Biochemist: This site on an actinomycete WYL domain-containing protein mixes hydrophobic side chains with charges and exposed backbone. How can an antibody Fv cover the first while satisfying the rest?

The target: MSCVEPTGDPVHRPEGFDLAESWREIADEVDRRRTPLEIQAICVPHGIGLLRMGLGDRLEVGGSTADGRIEVVIRGYNEHTLAGELAGLIEWLEVTGPPGVRDHLASIGNALVERYG

The starting Fv: VH: EVQLVESGGGLVQPGGSLRLSCAASGFTSSSYVVHWVRQAPGKGLEWVAYIKTSPGGPYYADSVKGRFTISADTSKNTAYLQMNSLRAEDTAVYYCARASTRLNPDGDLRMYWGQGTLVTVSS VL: DIQMTQSPSSLSASVGDRVTITCRASQSVDYGVAWYQQKPGKAPKLLIYSDSRLQSGVPSRFSGSRSGTDFTLTISSLQPEDFATYYCQQIGENSFTFGQGTKVEIK

Co-folded model of the target and the binder:
């Protein structure tokens, strides 16, 4: 094949290409690579907006549980930093697994009670 | 044994007030949600109110907004429904419902209902 | 509040029949639909949540599905204990509306 291949050069754009849509797809992929940890949680329905505000695209919203709470998947950098982020959101969510983030949350809770209780 | 027991129902005149209680026993979790659901005689189910234990805003059906207040006291393992400005159309059996388990890896989030308490609004 | 229109309001069926009950939401449902069974004088019993997830202890002849704003409960082979009234319930951000119910009666 002797045709010039598309190169992604800004001067040479494919027809029908939407830069805004492509940029969003690239940004999403980079974000996923930086936040490889996934955890499961359940969140009260009226807390989803607050979780979205704090977690952005790292929040994936699923279906309801039997009691009307909402299953979510949350991405983070590692257990320690994610537990720190989630500690401020605990009023609206409960982490269901894996256990590593829950263990870090328990440690934060114990430290808070010891320092301020 | 897990149980929810509603109480506080009875006969009340239009414009009156009642407070319903939903006492829980056999539950071990301190974080849960409570629904109030009512059923008028011979009619279907109507969702009334929803609250998460402790903080967070409650939510109400449009038919009861401004007249009913849901609350929970986790230290007493009891939820309440304060009903003010009662109307004939509020006549119903009132059920409370909640789940007892949320950390079961097998997904066994059982939803429990009380037996119901009858509220009759009549002159 | 989202309105849930349930159909039919009643139906007659024989043991072994396939029964289908439908709910239509007046607008998009945020977090799915639950289905309940209720027998006279008893509190409702949860069958299905999140459109299609079977509650623990519920027989596999019960199933749920979704197509857009239409939600369906199916009983693949009706049993004598399944004669009851069935309700759908939408799970929203701030409302939890029931359908009006479907009474399933012996033919």
């Amino acid at each position: 094949m002797s045709c010039v291949e598309p190169t992604g050069d800004p001067v040479h754009r494919p027809e029908g290409f939407d830069l805004a849509e492509s940029w969003r797809e690239i940004a999403d992929e980079v974000d996923r690579r930086r936040t490889p940890l996934e955890i499961q949680a359940i969140c009260v329905p009226h807390g989803i907006g607050l979780l979205r505000m704090g977690l952005g695209d790292r929040l994936e919203v699923g279906g309801s549980t039997a009691d009307g709470r909402i299953e979510v998947v949350i991405r983070g950098y590692n257990e320690h930093t994610l537990a720190g982020e989630l500690a401020g959101l605990i009023e609206w969510l409960e982490v269901t697994g894996p256990p590593g983030v829950r263990d870090h949350l328990a440690s934060i809770g114990n430290a808070l009670v010891e320092r301020y209780g | 044994e897990v149980q929810l027991v509603e109480s506080g129902g009875g006969l009340v005149q239009p414009g009156g007030s009642l407070r319903l209680s939903c006492a829980a026993s056999g539950f071990t979790s301190s974080s849960y949600v409570v629904h109030w659901v009512r059923q008028a005689p011979g009619k279907g189910l109507e969702w009334v109110a929803y609250i998460k234990t402790s903080p967070g805003g409650p939510y109400y059906a449009d038919s009861v907004k401004g007249r009913f207040t849901i609350s929970a006291d986790t230290s007493k393992n009891t939820a309440y429904l304060q009903m003010n400005s009662l109307r004939a159309e509020d006549t119903a059996v009132y059920y409370c419902a909640r789940a007892s388990t949320r950390l079961n890896p097998d997904g066994d989030l059982r939803m429990y209902w009380g037996q119901g308490t009858l509220v009759t609004v009549s002159s | 509040d989202i309105q849930m229109t349930q159909s039919p309001s009643s139906l007659s069926a024989s043991v072994g029949d396939r029964v289908t009950i439908t709910c239509r939401a007046s607008q998009s449902v945020d977090y799915g639909v639950a289905w309940y069974q209720q027998k006279p004088g008893k509190a409702p019993k949860l069958l299905i949540y999140s459109d299609s997830r079977l509650q623990s202890g519920v027989p596999s002849r019960f199933s749920g599905s979704r197509s857009g704003t239409d939600f369906t409960l199916t009983i693949s082979s009706l049993q004598p204990e399944d004669f009851a009234t069935y309700y759908c319930q939408q799970i929203g951000e701030n409302s939890f509306t029931f359908g009006q119910g479907t009474k399933v009666e012996i033919k």

Structural biologist: All the structures and outcomes here are computed, not measured. Numbering is sequential along each chain, not by an antibody scheme. Binder residues are marked VH or VL; unmarked ones are the target's. Each variant is compared with the reference, the best design so far.

Biochemist: What does VH valine 33 to leucine do in CDR-H1?

Structural biologist: It ranks higher and becomes the reference. The valine touches Asp67 and Arg69, the leucine only Arg69. However, the pose shifts, bringing VH Tyr50 and VH Lys52 against His46, so the benefit may be indirect.

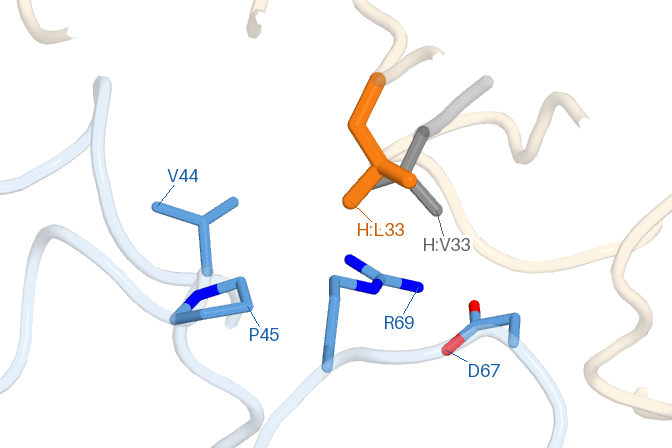
VH valine 33 to leucine near Asp67 and Arg69, with the old side chain gray, the new orange and target residues blue. In every panel, a dashed line is a polar contact in that particular model; a bond that most other predictions lack is treated as absent in the text.

Biochemist: VH serine 100 to tyrosine, with VL tyrosine 31 to phenylalanine and VL tyrosine 49 to threonine?

Structural biologist: Far lower, with no reliable placement. In the reference, VH Ser100 grazes Asp67 and Arg69, VL Tyr49 covers Thr65 and Ala66, and VL Tyr31, in CDR-L1, nestles against Ile48, Val61 and Ile70. Any of these substitutions could be responsible.

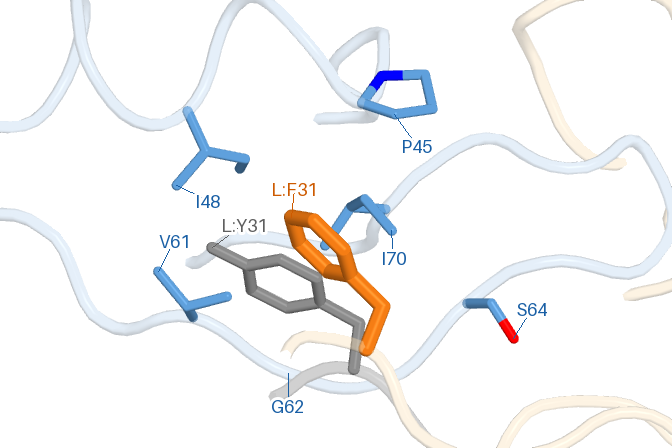
VL tyrosine 31 to phenylalanine, overlaid on the reference pose near Ile48, Val61 and Ile70.

Biochemist: And VH threonine 101 to serine with VL tyrosine 31 to asparagine?

Structural biologist: This also ranks far lower, its pose uncertain. VH Thr101, in CDR-H3, rests against Arg69, and serine lacks its methyl group. Asparagine probably suits the hydrophobic patch poorly, but the effects are inseparable.

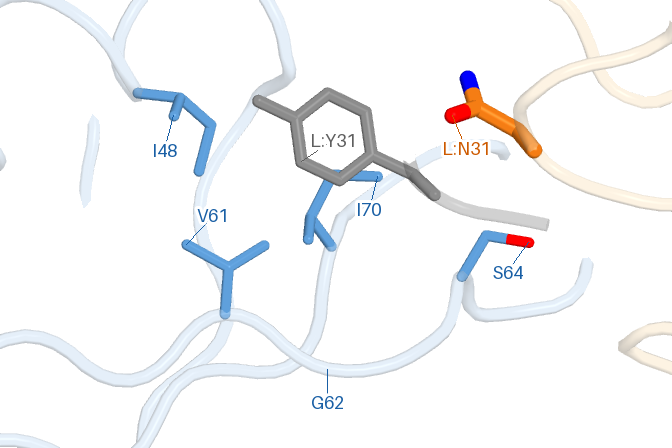
VL tyrosine 31 to asparagine beside Ile48, Val61 and Ile70.

Biochemist: What about VH serine 100 to proline alone?

Structural biologist: The ranking falls far lower, and no dependable pose emerges. Since the serine hardly meets the target, I suspect proline's rigid ring distorts CDR-H3.

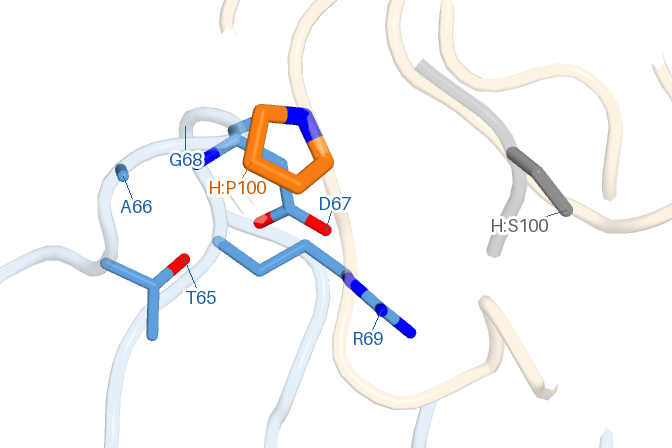
VH serine 100 to proline, overlaid on the reference pose near Asp67 and Arg69.

Biochemist: Further along that loop, VH leucine 103 to phenylalanine?

Structural biologist: It ranks about level, so the leucine stays. Phenylalanine keeps the contact with Glu94, adds a backbone hydrogen bond to it and reaches Thr96. Extra contact brings no evident advantage here.

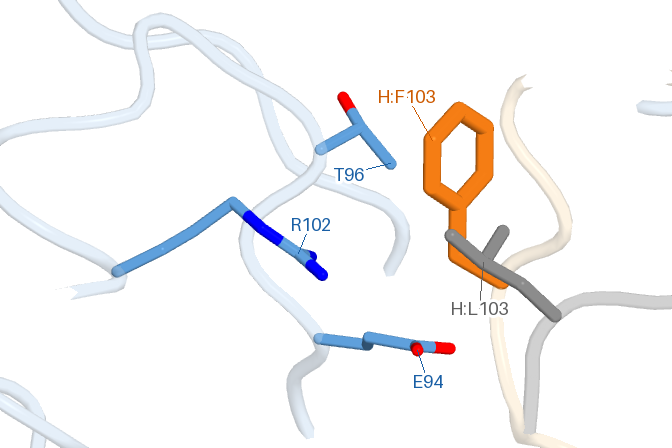
VH leucine 103 to phenylalanine beside Glu94 and Thr96.

Biochemist: How does VH tyrosine 59 to phenylalanine fare with VL glutamate 93 to lysine?

Structural biologist: Far lower, without a trustworthy pose. Both original residues meet His46, the CDR-H2 tyrosine by packing and the CDR-L3 glutamate through a backbone hydrogen bond. Charge reversal near Arg52 could be unfavorable, though the missing hydroxyl may also matter.

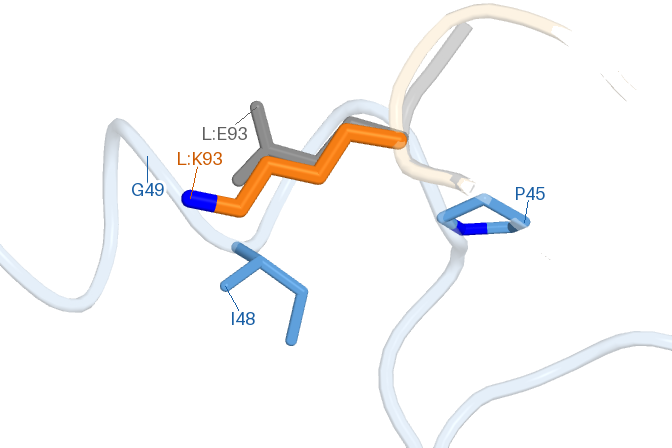
VL glutamate 93 to lysine, overlaid on the reference pose near Pro45 and Ile48.

Biochemist: VH methionine 111 to histidine, plus VL tyrosine 31 to serine?

Structural biologist: The pair ranks far lower and finds no convincing placement. Histidine replaces a flexible CDR-H3 side chain lying against Asp67, while serine is presumably too small to cover Ile48, Val61 and Ile70.

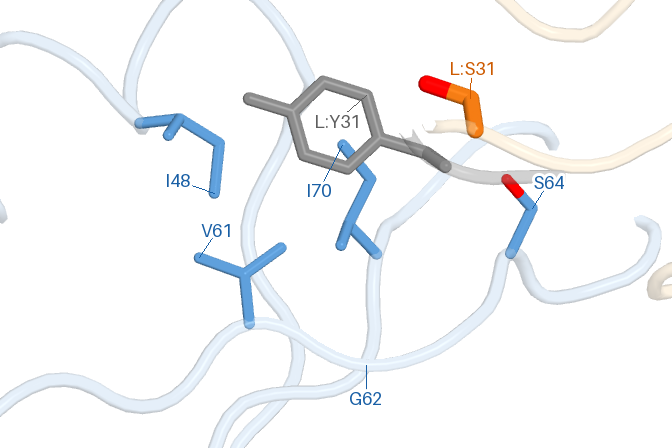
VL tyrosine 31 to serine beside Ile48, Val61 and Ile70.

Biochemist: Take VH glycine 56 to tyrosine, VL glycine 92 to phenylalanine and VL glutamate 93 to phenylalanine.

Structural biologist: That ranks lower. VH Tyr56 reaches Trp92, but the phenylalanines scarcely engage the target, and VL position 93 loses its backbone bond to His46. The salt bridge from VH Lys52 to Glu91 also goes, as does VL Tyr31's contact with Ile48. The added bulk may unsettle neighboring residues.

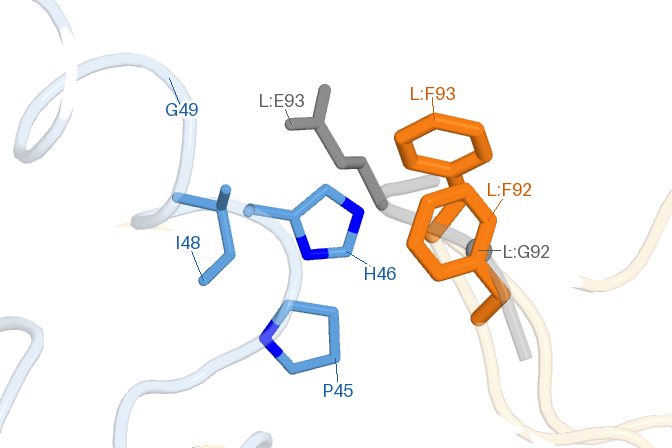
VL glycine 92 and glutamate 93, each to phenylalanine, near Pro45 and His46.

Biochemist: What happens with just VH methionine 111 to leucine?

Structural biologist: Far lower, and the placement becomes unreliable. Both are hydrophobic, so shape probably matters: unbranched methionine may fit beside Asp67 in a way leucine cannot.

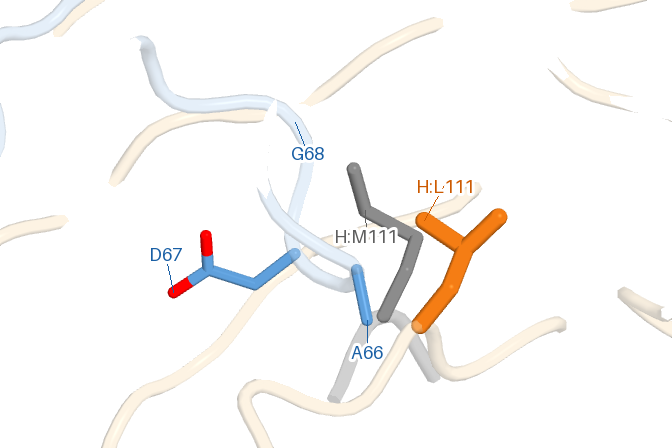
VH methionine 111 to leucine, overlaid on the reference pose near Ala66 and Asp67.

Biochemist: VH serine 54 to asparagine with VH arginine 110 to lysine?

Structural biologist: They rank far lower, leaving the pose unresolved. The CDR-H2 serine hydrogen-bonds to Glu91, while the CDR-H3 arginine only brushes Ala66 and Asp67. Asparagine might miss that bond, but either substitution could be at fault.

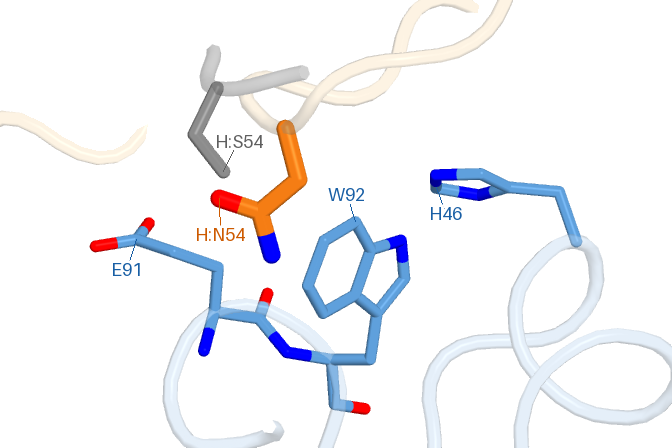
VH serine 54 to asparagine, overlaid on the reference pose near Glu91 and Trp92.

Biochemist: And VH proline 55 to histidine, VH methionine 111 to lysine and VL tyrosine 31 to isoleucine?

Structural biologist: Far lower, with no credible pose. The proline sits against Trp92, lysine puts charge where methionine meets Asp67, and isoleucine offers the hydrophobic patch neither ring nor hydroxyl. I cannot apportion the blame.

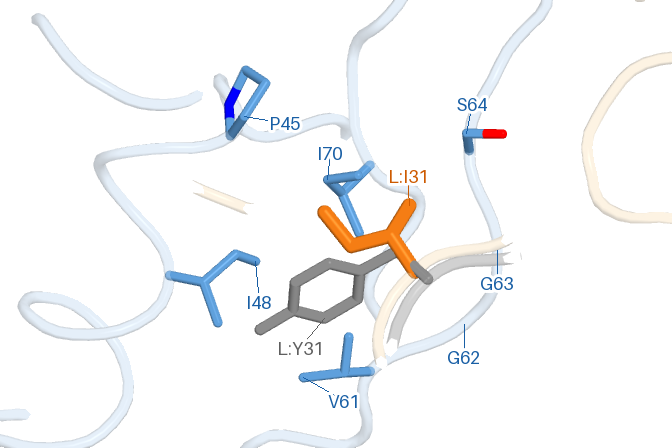
VL tyrosine 31 to isoleucine, overlaid on the reference pose near Ile48, Val61 and Ile70.

Biochemist: What of VH lysine 52 to threonine, VH glycine 57 to leucine and VL phenylalanine 96 to tyrosine?

Structural biologist: This variant ranks higher, and all its substitutions enter the reference. Threonine gives up the Glu91 salt bridge, but leucine lies against Glu91 and Trp92, where glycine offers no side chain. In CDR-L3, tyrosine keeps the Pro45 contact and hydrogen-bonds to the Gly68 backbone. VH His35 and VH Tyr50 also gain bonds to target backbone. Together, these plausibly outweigh the lost bridge.

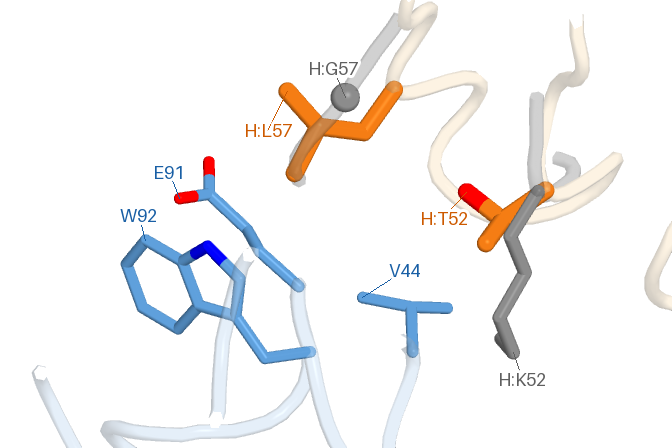
VH lysine 52 to threonine and glycine 57 to leucine near Val44, Glu91 and Trp92, with the old binder overlaid on the new pose.

Biochemist: VH leucine 33 to tyrosine, with VL isoleucine 91 to glutamine?

Structural biologist: The result ranks far lower, its placement doubtful. The leucine now touches both Asp67 and Arg69, and the CDR-L3 isoleucine meets Ser64 and Gly68. Tyrosine may crowd that target loop, or polar glutamine may fit poorly.

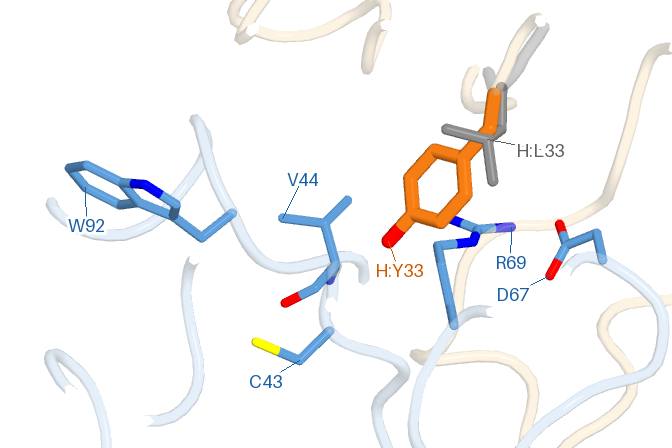
VH leucine 33 to tyrosine, overlaid on the reference pose near Asp67 and Arg69.

Biochemist: How about VH methionine 111 to tyrosine and VL serine 50 to glutamine?

Structural biologist: Lower. The CDR-L2 glutamine bonds to Ser64, as serine does, and also reaches Gly63 and Glu71, while tyrosine still touches Asp67. But VH Ala99 loses Asp67 and VL Asn94 loses its bond to His46, perhaps because the larger residues displace them.

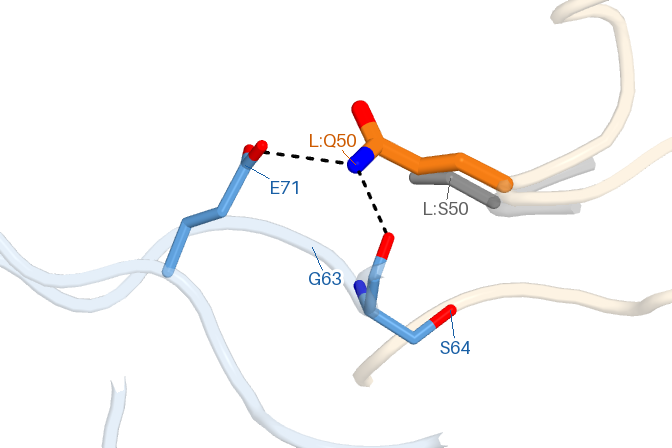
VL serine 50 to glutamine beside Gly63, Ser64 and Glu71.

Biochemist: VH valine 34 to alanine with VH glycine 56 to serine?

Structural biologist: It ranks higher and takes over as the reference. Neither position, in CDR-H1 and CDR-H2 respectively, consistently touches the target before or after. VH Met111 gains Ala66, but the contacts do not really explain the improvement.

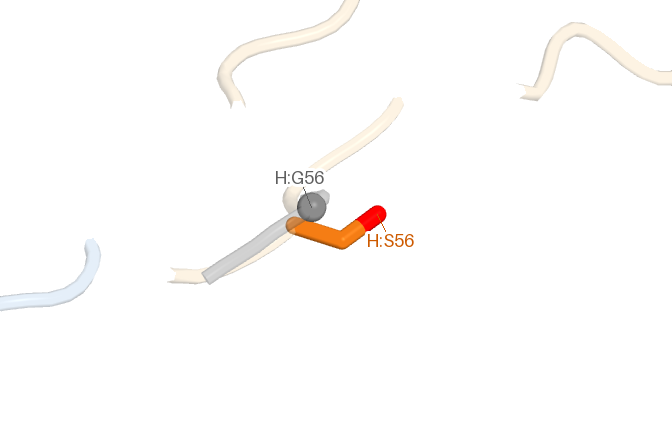
VH glycine 56 to serine, with no target residue close enough to be drawn.

Biochemist: And VL tyrosine 96 to aspartate?

Structural biologist: That ranks far lower. The Pro45 packing and Gly68 hydrogen bond disappear, and new CDR-H3 contacts with Arg69 and Thr65 do not compensate. A short, charged side chain apparently cannot replace the ring.

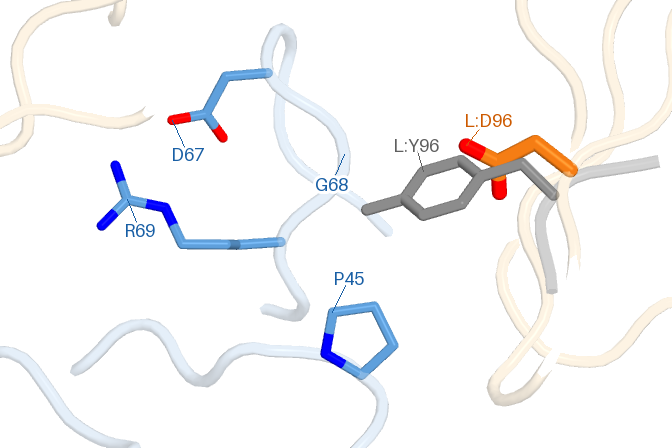
VL tyrosine 96 to aspartate near Pro45 and Gly68.

Biochemist: Which design is best overall?

Structural biologist: The one carrying VH Leu33, Ala34, Thr52, Ser56 and Leu57 with VL Tyr96. It ranks far higher than the start, though its predicted interface is only moderately confident.

Its sequence: VH: EVQLVESGGGLVQPGGSLRLSCAASGFTSSSYLAHWVRQAPGKGLEWVAYITTSPSLPYYADSVKGRFTISADTSKNTAYLQMNSLRAEDTAVYYCARASTRLNPDGDLRMYWGQGTLVTVSS VL: DIQMTQSPSSLSASVGDRVTITCRASQSVDYGVAWYQQKPGKAPKLLIYSDSRLQSGVPSRFSGSRSGTDFTLTISSLQPEDFATYYCQQIGENSYTFGQGTKVEIK

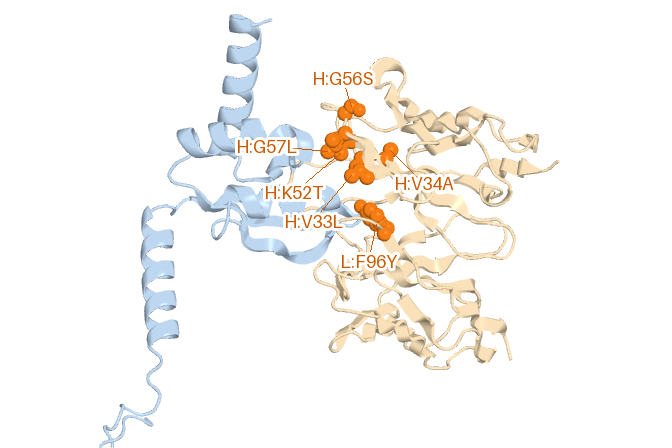
The final complex, with the target pale blue, the binder pale orange and side chains differing from the start as orange spheres.

Biochemist: So what does this target want?

Structural biologist: The predictions favor tyrosines that both pack and hydrogen-bond: VL Tyr31 over Ile48, Val61 and Ile70, VL Tyr96 at Pro45 and Gly68, and VH Tyr50 at His46. Every variant replacing VL Tyr31 ranks far lower, though none isolates it. Aliphatic side chains suit the rest: VH Leu33 at Arg69, VH Leu57 at Trp92, and flexible VH Met111 at Ala66 and Asp67. The best model also pairs VL Glu93 with Arg52 and VL Arg53 with Glu71.

The clearest things to avoid are proline at VH 100, leucine at VH 111 and aspartate at VL 96. Added bulk deserves caution too, since new contacts can come at the expense of existing ones.